Q: What is the target, and how does the starting design sit on it?

A: The target is an 8-oxo-dGTP diphosphatase from Halobacteria, possibly just one domain of it, and the binder is a 76-residue minibinder. All structures and effects described here come from computation, and none from experiment.

Target sequence: MDEFAYVVNVDVAVHRDDEYLFIERGADEEHAAGLLGFPGGKLESDPGTADAIEATAIREVEEEVGVVVESPSYVHSSTFTADEGTTCLNVLTRVAYVEGRARPCAGEEVDAVHWLTPSELAGLDGVPSFTRTYLERVEADRDAATEA

Starting binder: GSYTLSPSFSIDIKKVVVVPENMKDFKKGKADEVLVLFIDENGKSYLLQADKDGDEFKASFEDKDGNKLSVDVVRH

Predicted starting complex, target first:
């Protein structure tokens, strides 16, 4: 049993005050097509660096939505089984917005980007339950960090 | 075949996972290398590249503070 071998995805909750950056995935995406979620992507090898999760988060946000962020922090990880039985680990991170105009970037399968508050997200229909769960985890992590 | 993961670490690690470049090749024993991701108690990650040597992949890492991470991934 290879219960420790995963495809690793990194999700990035970019926050600006009480808003978070969400994307709508393109209809032809392999995963989460047409669904609202956080920007992110697959962990791939980075040359000679520690903080591979951080590096992936920074790269994917800039590539997908054109936003600059610094020093993402770990929130949570969870496993799931993707299409065709592939075992995956999702690593959820959060990071403060630094600069850039959030937009779908060229060559990506991102249809739209949105800055939304948790209240606004709660008022939308069709948001995947995992997106709501991830936001709840990010909110809890931010609250815990403030109380420390 | 199946694999055994044998990590060793001098700091508190909460998760160690193998990250194959190609999952099917890895499961069939055809991978030439794998990545191994360590996540410590604070969420800091360390990504090691382990090259195949016979029936196993091995990697080690030591940071400037003398913290050590290593792993053997052995196919049976």
């Amino acid at each position: 049993m290879d219960e420790f071998a995963y495809v690793v995805n990194v999700d990035v909750a970019v926050h600006r005050d009480d808003e978070y950056l969400f994307i709508e995935r393109g209809a032809d995406e392999e995963h989460a097509a047409g669904l609202l979620g956080f920007p992110g992507g697959k962990l791939e090898s980075d040359p000679g660096t520690a903080d591979a999760i951080e590096a992936t988060a920074i790269r994917e946000v800039e590539e997908e939505v054109g936003v600059v962020v610094e020093s993402p922090s770990y929130v949570h990880s969870s496993t799931f089984t993707a299409d065709e039985g592939t075992t995956c680990l999702n690593v959820l991170t959060r990071v403060a917005y630094v600069e850039g105009r959030a937009r779908p970037c060229a060559g990506e399968e991102v249809d739209a980007v949105h800055w939304l508050t948790p209240s606004e997200l709660a008022g939308l229909d069709g948001v995947p339950s995992f997106t709501r769960t991830y936001l709840e985890r990010v909110e809890a992590d931010r609250d815990a960090a403030t109380e420390a | 075949g199946s694999y055994t993961l044998s990590p060793s670490f001098s700091i508190d690690i909460k998760k160690v996972v193998v990250v194959p470049e190609n999952m099917k090749d890895f499961k069939k024993g055809k991978a030439d290398e794998v990545l191994v991701l360590f996540i410590d108690e604070n969420g800091k990650s360390y990504l090691l590249q382990a090259d195949k040597d016979g029936d196993e992949f091995k990697a080690s890492f030591e940071d400037k503070d003398g913290n050590k991470l290593s792993v053997d991934v052995v196919r049976h």

On the binder's second strand, V18 makes backbone hydrogen bonds with target F4 and Y6, while V17 and V19 lie against target Y6, L89 and V8. A binder helix covers target A5, the third strand brings L37 onto target V8, L43 and I53, and the fourth runs past target D51 to I53. Each variant is built on the best design so far, the incumbent, and compared with it.

Q: What does S45→Y do? This binder serine pairs its backbone with target D51, hydrogen-bonds to the backbone of A52 and I53, and rests against I53.

A: The mutation is predicted to be strongly deleterious, and no reliable binding pose emerges. Serine probably suits this spot because its short hydroxyl can reach the backbone at the start of a target helix, where a tyrosine ring would have little room.

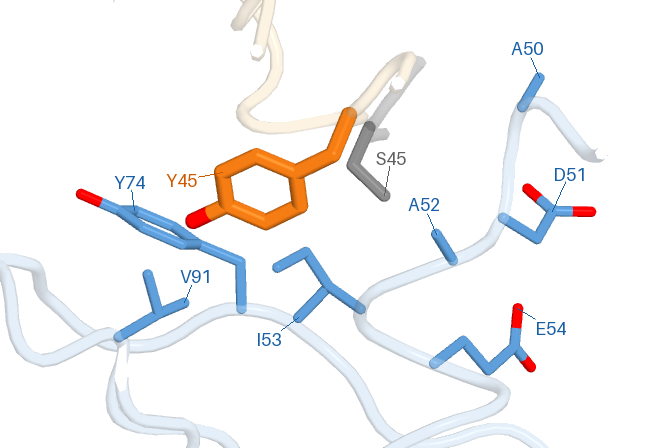
S45→Y is shown near target D51, A52 and I53, with the old side chain gray, the new one orange and target residues blue. Only one of the repeated predictions is pictured each time, with dashes for its possible hydrogen bonds; the text goes by what most predictions agree on, which may be fewer bonds.

Q: And P20→M, where a loop proline lies against target A5?

A: The modelled interaction gets weaker. Methionine only grazes target A5 and Y6. Contacts appear with target M1 and I53, but binder Y3, L5 and V18 lose contacts with target D2, F4 and A5. The rigid proline may help keep this region aligned.

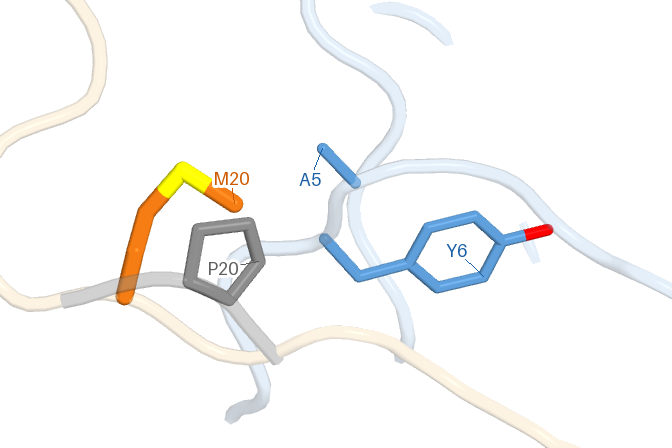
P20→M is shown with target A5 and Y6.

Q: G43→S alters a fourth-strand glycine that just brushes target Y74. How does it fare?

A: It scores below the incumbent. Serine sits more firmly against Y74, but binder I39 loses that ring and L37 loses target V8. Even a small side chain here may displace more useful hydrophobic packing.

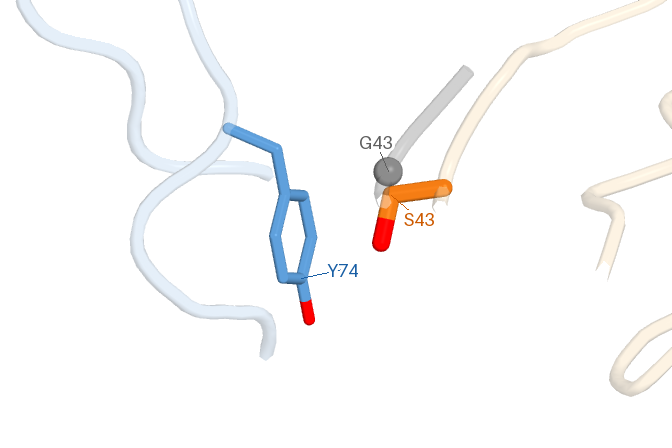
G43→S is shown beside target Y74.

Q: What about K14→L, on the second strand, where the lysine also lies against target Y74?

A: This is predicted to stabilize the complex, and the variant becomes the incumbent. Leucine touches Y74 only lightly, so added contact does not explain the gain. It may help to remove a charge from beside the ring, or leucine may suit the strand better.

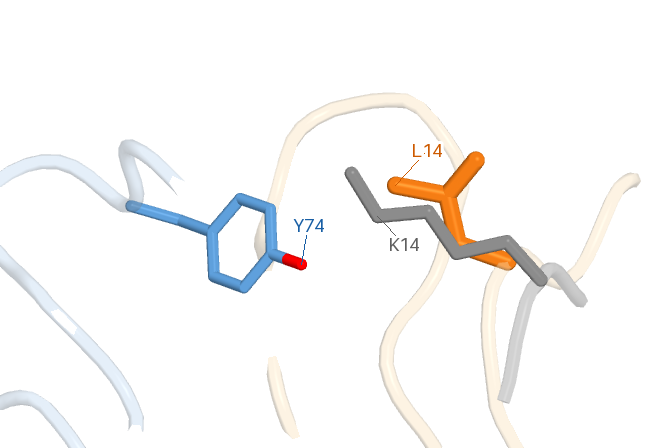
K14→L is shown beside target Y74.

Q: How do T4→E, L5→F and M23→A work together? T4 skims target F4, L5 rests on it, and M23 covers target A5 and Y6.

A: The modelled interaction gets much weaker. None of the new residues keeps a steady contact, and binder V18 loses its backbone bond with F4 and its contact with A5. Alanine is probably too short to replace methionine, though the three effects cannot be separated.

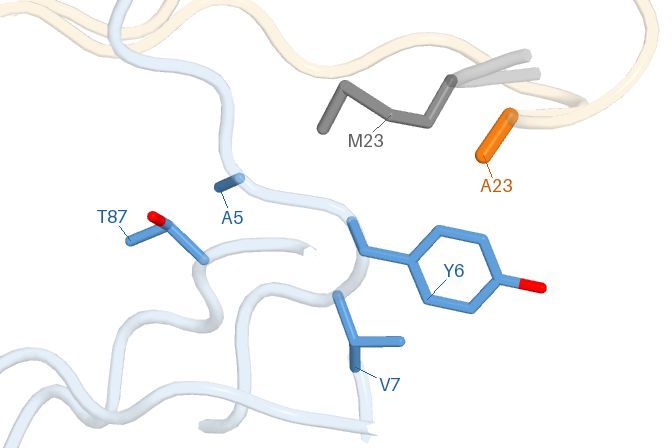
M23→A is shown with target A5, Y6, V7 and T87.

Q: What happens with F9→P, G54→E and D72→K, at positions with no steady target contact?

A: The variant scores far below the incumbent. The new residues stay off the target too, so contacts offer no explanation. Proline in a strand, or the loss of a loop glycine, could strain the binder's fold.

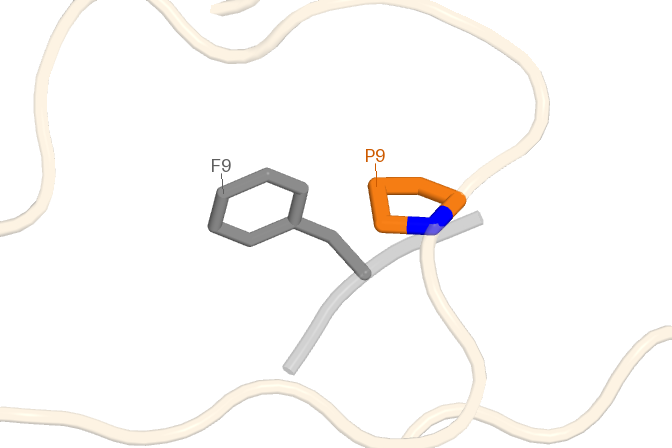
F9→P is shown, with no target residue near enough to draw.

Q: Take K15→F, F26→M and L35→F. In the incumbent, K15 lies against target S77 and L89, F26 against A5, and L35 against P47.

A: The set is predicted to destabilize the complex severely, leaving no dependable pose. Two new rings might crowd the interface, but no single mutation can be blamed.

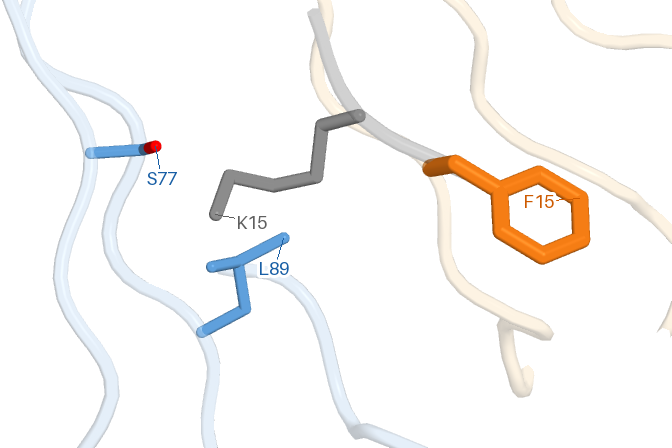
K15→F is shown with target S77 and L89.

Q: What does K15→S do alone, at that same contact with target S77 and L89?

A: It is predicted to be highly deleterious. Serine makes no steady contact, presumably for lack of reach, and binder I39 leaves target Y74. Binder K24 gains a salt bridge with target E84 and L47 meets target L43, apparently without making up the loss.

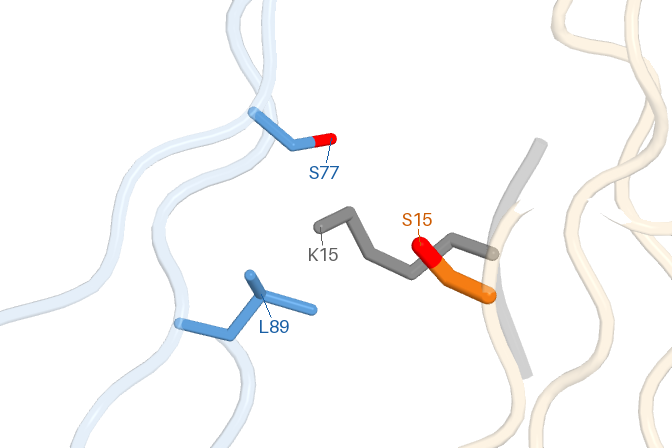
K15→S is shown with target S77 and L89.

Q: And K15→L, replacing the same lysine beside target S77 and L89?

A: Here the modelled interaction becomes far weaker. Leucine holds no steady contact, and the pose shifts: binder V17 gives up its packing on target Y6 and L89 and bonds to the Y6 backbone, while V18 loses its bond with F4. With these neighbours, the change seems to disturb the strand's alignment.

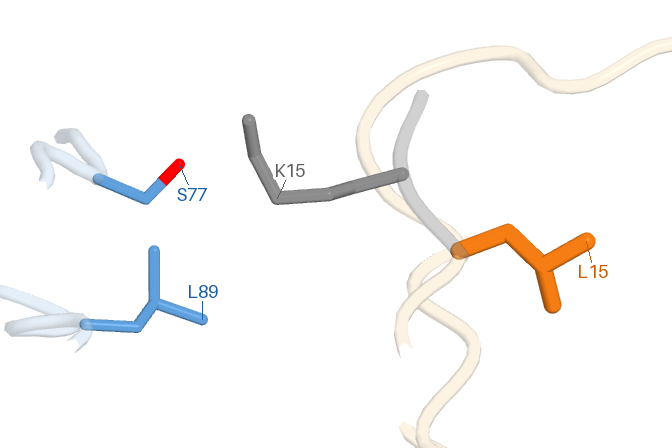
K15→L is shown with target S77 and L89.

Q: What about L5→M, F26→Y and L37→F? L5 meets target F4, F26 meets A5, and L37 sits among V8, L43 and I53.

A: This variant falls far below the incumbent, with no trustworthy pose. A phenylalanine may overfill the hydrophobic patch that L37 occupies, although the other mutations could contribute.

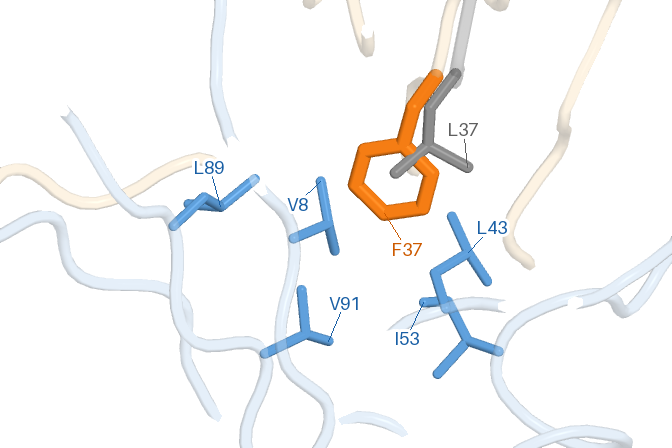
L37→F is shown among target V8, L43, I53, L89 and V91.

Q: How about S2→G, L5→V and L14→V? S2 grazes target M1, L5 rests on F4, and L14 brushes Y74.

A: Together they are predicted to be very deleterious. V5 still reaches F4, but positions 2 and 14 lose touch, and binder Y3 comes off F4. Shortening all three side chains plausibly leaves the edges loosely packed.

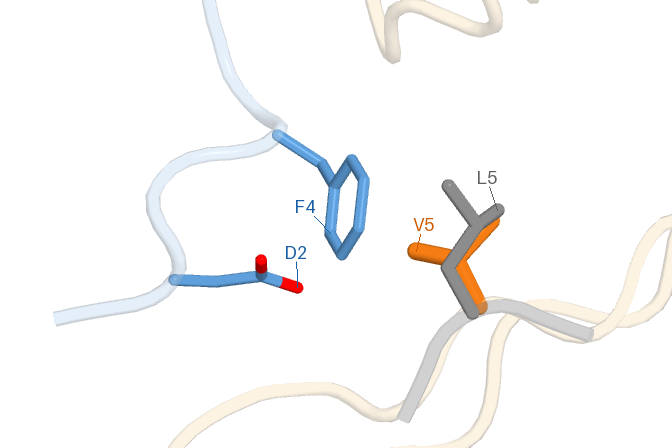
L5→V is shown with target D2 and F4.

Q: L14→R, V18→W and V19→Y all fall on the second strand. L14 brushes target Y74, V18 pairs with F4 and Y6 and contacts A5, and V19 meets V8. What follows?

A: A large destabilization of the complex is predicted. R14 skims target M1 and Y74, and Y19 keeps V8, but W18 bonds to the backbone of E3 and A5 instead. Binder L5 loses F4, and M23 and F26 lose A5. The bulky rings may force the strands out of register.

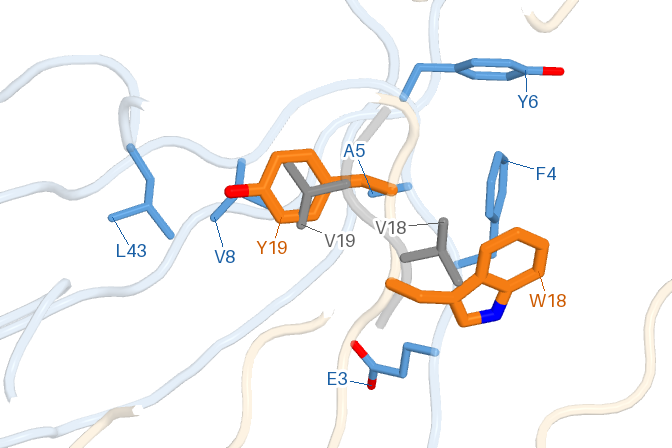
V18→W and V19→Y are shown along target E3, F4, A5, Y6 and V8.

Q: What of S2→W, M23→L and S45→R? S2 is at the edge by target M1, M23 covers A5 and Y6, and S45 bonds to D51, A52 and I53.

A: The variant scores well below the incumbent by a wide margin, and its placement is uncertain. Arginine may be too large for position 45, as tyrosine seems to be, but this variant does not isolate it.

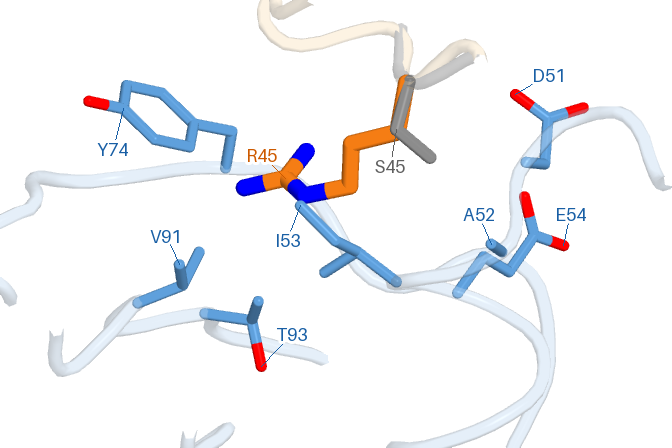
S45→R, laid onto the earlier design's pose, is shown near target D51, A52, I53 and E54.

Q: Consider L35→M, K44→M and L48→A. L35 rests on target P47, K44 lies against D51, and L48 grazes P47.

A: The modelled interaction weakens greatly. M35 loses P47, M44 stays on D51, and A48 skims P47 and G48. Binder F61 gains target T49 and A50, while I39 loses Y74. That trade may be costly, as may removing a positive charge beside an aspartate.

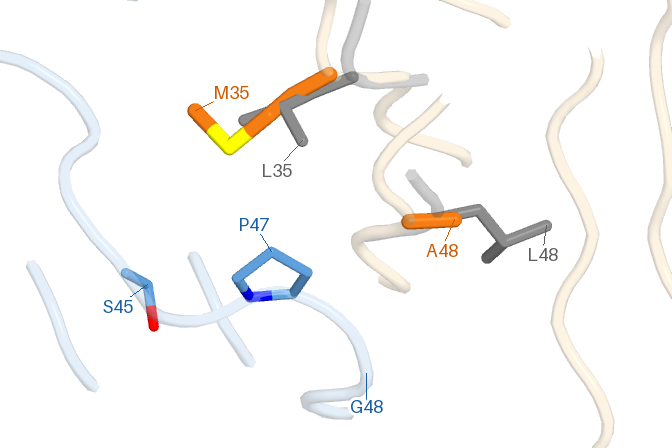
L35→M and L48→A are shown by target S45, P47 and G48.

Q: And K44→R, L48→K and Q49→V? K44 meets target D51, while L48 touches P47 lightly and Q49 more firmly.

A: The combination is predicted to be strongly deleterious. R44 forms a salt bridge with D51, K48 grazes target G48, and V49 keeps P47. These contacts do not account for the drop, and a new salt bridge is no guarantee of a better variant.

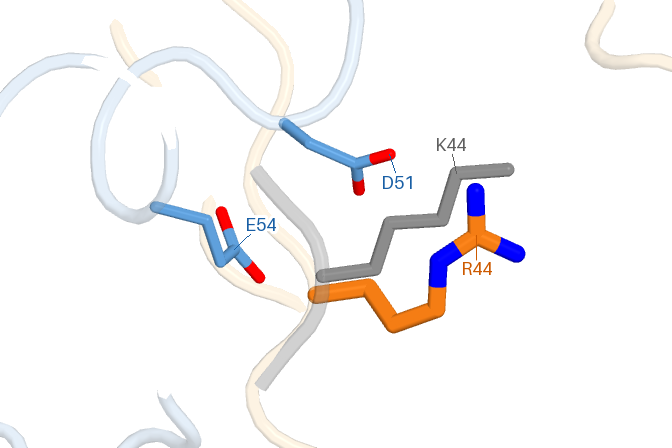
K44→R is shown with target D51 and E54.

Q: What happens with K15→L, L35→N and N42→S? K15 lies against target S77 and L89, L35 against P47, and N42 has no steady contact.

A: The modelled interaction gets stronger, and all three mutations join L14 in the new incumbent. L15 only brushes S77, N35 only brushes P47, and S42 stays clear, but binder I39 gains target V91. The set may let the third strand settle better. Since K15→L alone scores far lower, its effect appears to depend on its companions.

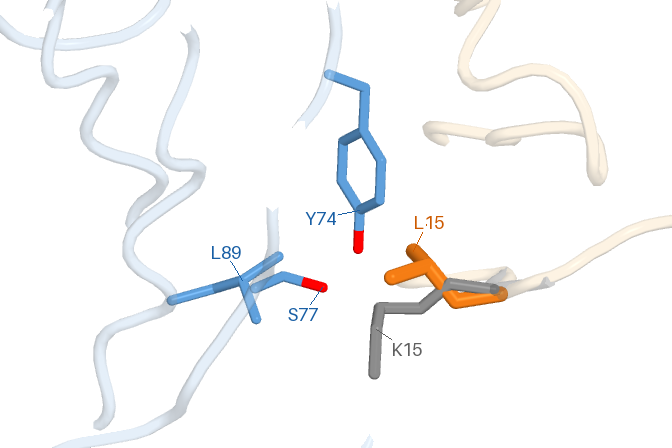
K15→L is shown with target Y74, S77 and L89.

Q: What does K27→R do, at a helix position with no steady target contact?

A: It is predicted to be neutral, so the incumbent stays. Arginine keeps the charge and just reaches target D2 and T87, probably too lightly to matter.

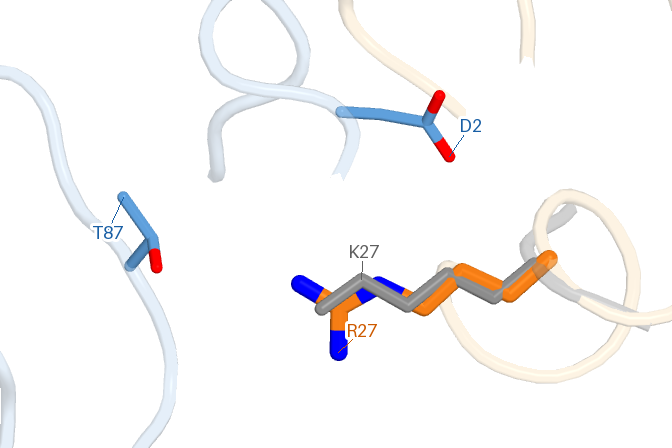
K27→R is shown with target D2 and T87.

Q: Which design is best overall?

A: The one carrying K14→L, K15→L, L35→N and N42→S. It scores far above the start, and its interface is predicted with confidence.

Final binder: GSYTLSPSFSIDILLVVVVPENMKDFKKGKADEVNVLFIDESGKSYLLQADKDGDEFKASFEDKDGNKLSVDVVRH

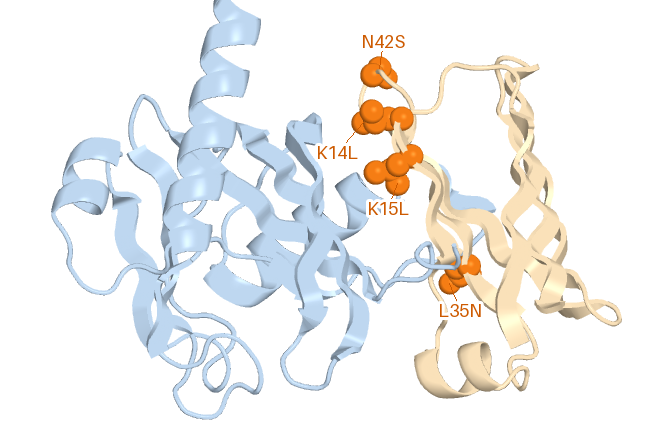
The final complex is shown with the target pale blue, the binder pale orange and the side chains that differ from the start as orange spheres.

Q: What does this target want from a binder?

A: The predictions favor backbone pairing supported by closely fitted hydrophobic side chains. Binder V18 pairs with target F4 and Y6, flanked by compact V17 and V19. Binder Y3 and L5 cover target F4, while P20, M23 and F26 surround A5. Aliphatic L37 and I39 occupy the patch formed by target V8, L43, I53, Y74 and V91, and leucine is preferred to lysine at position 14, beside Y74. On the fourth strand, a small hydroxyl at 45 meets the backbone of target A52 and I53, and L47 pairs with target G48 and T49.

The predictions disfavor bulk at binder position 45 and replacing P20 with methionine or G43 with serine. Aromatics at 18, 19 and 37 also look risky, though they appear only in combinations. At 15, swapping lysine alone for serine or leucine is disfavored, while leucine is favored together with N35 and S42.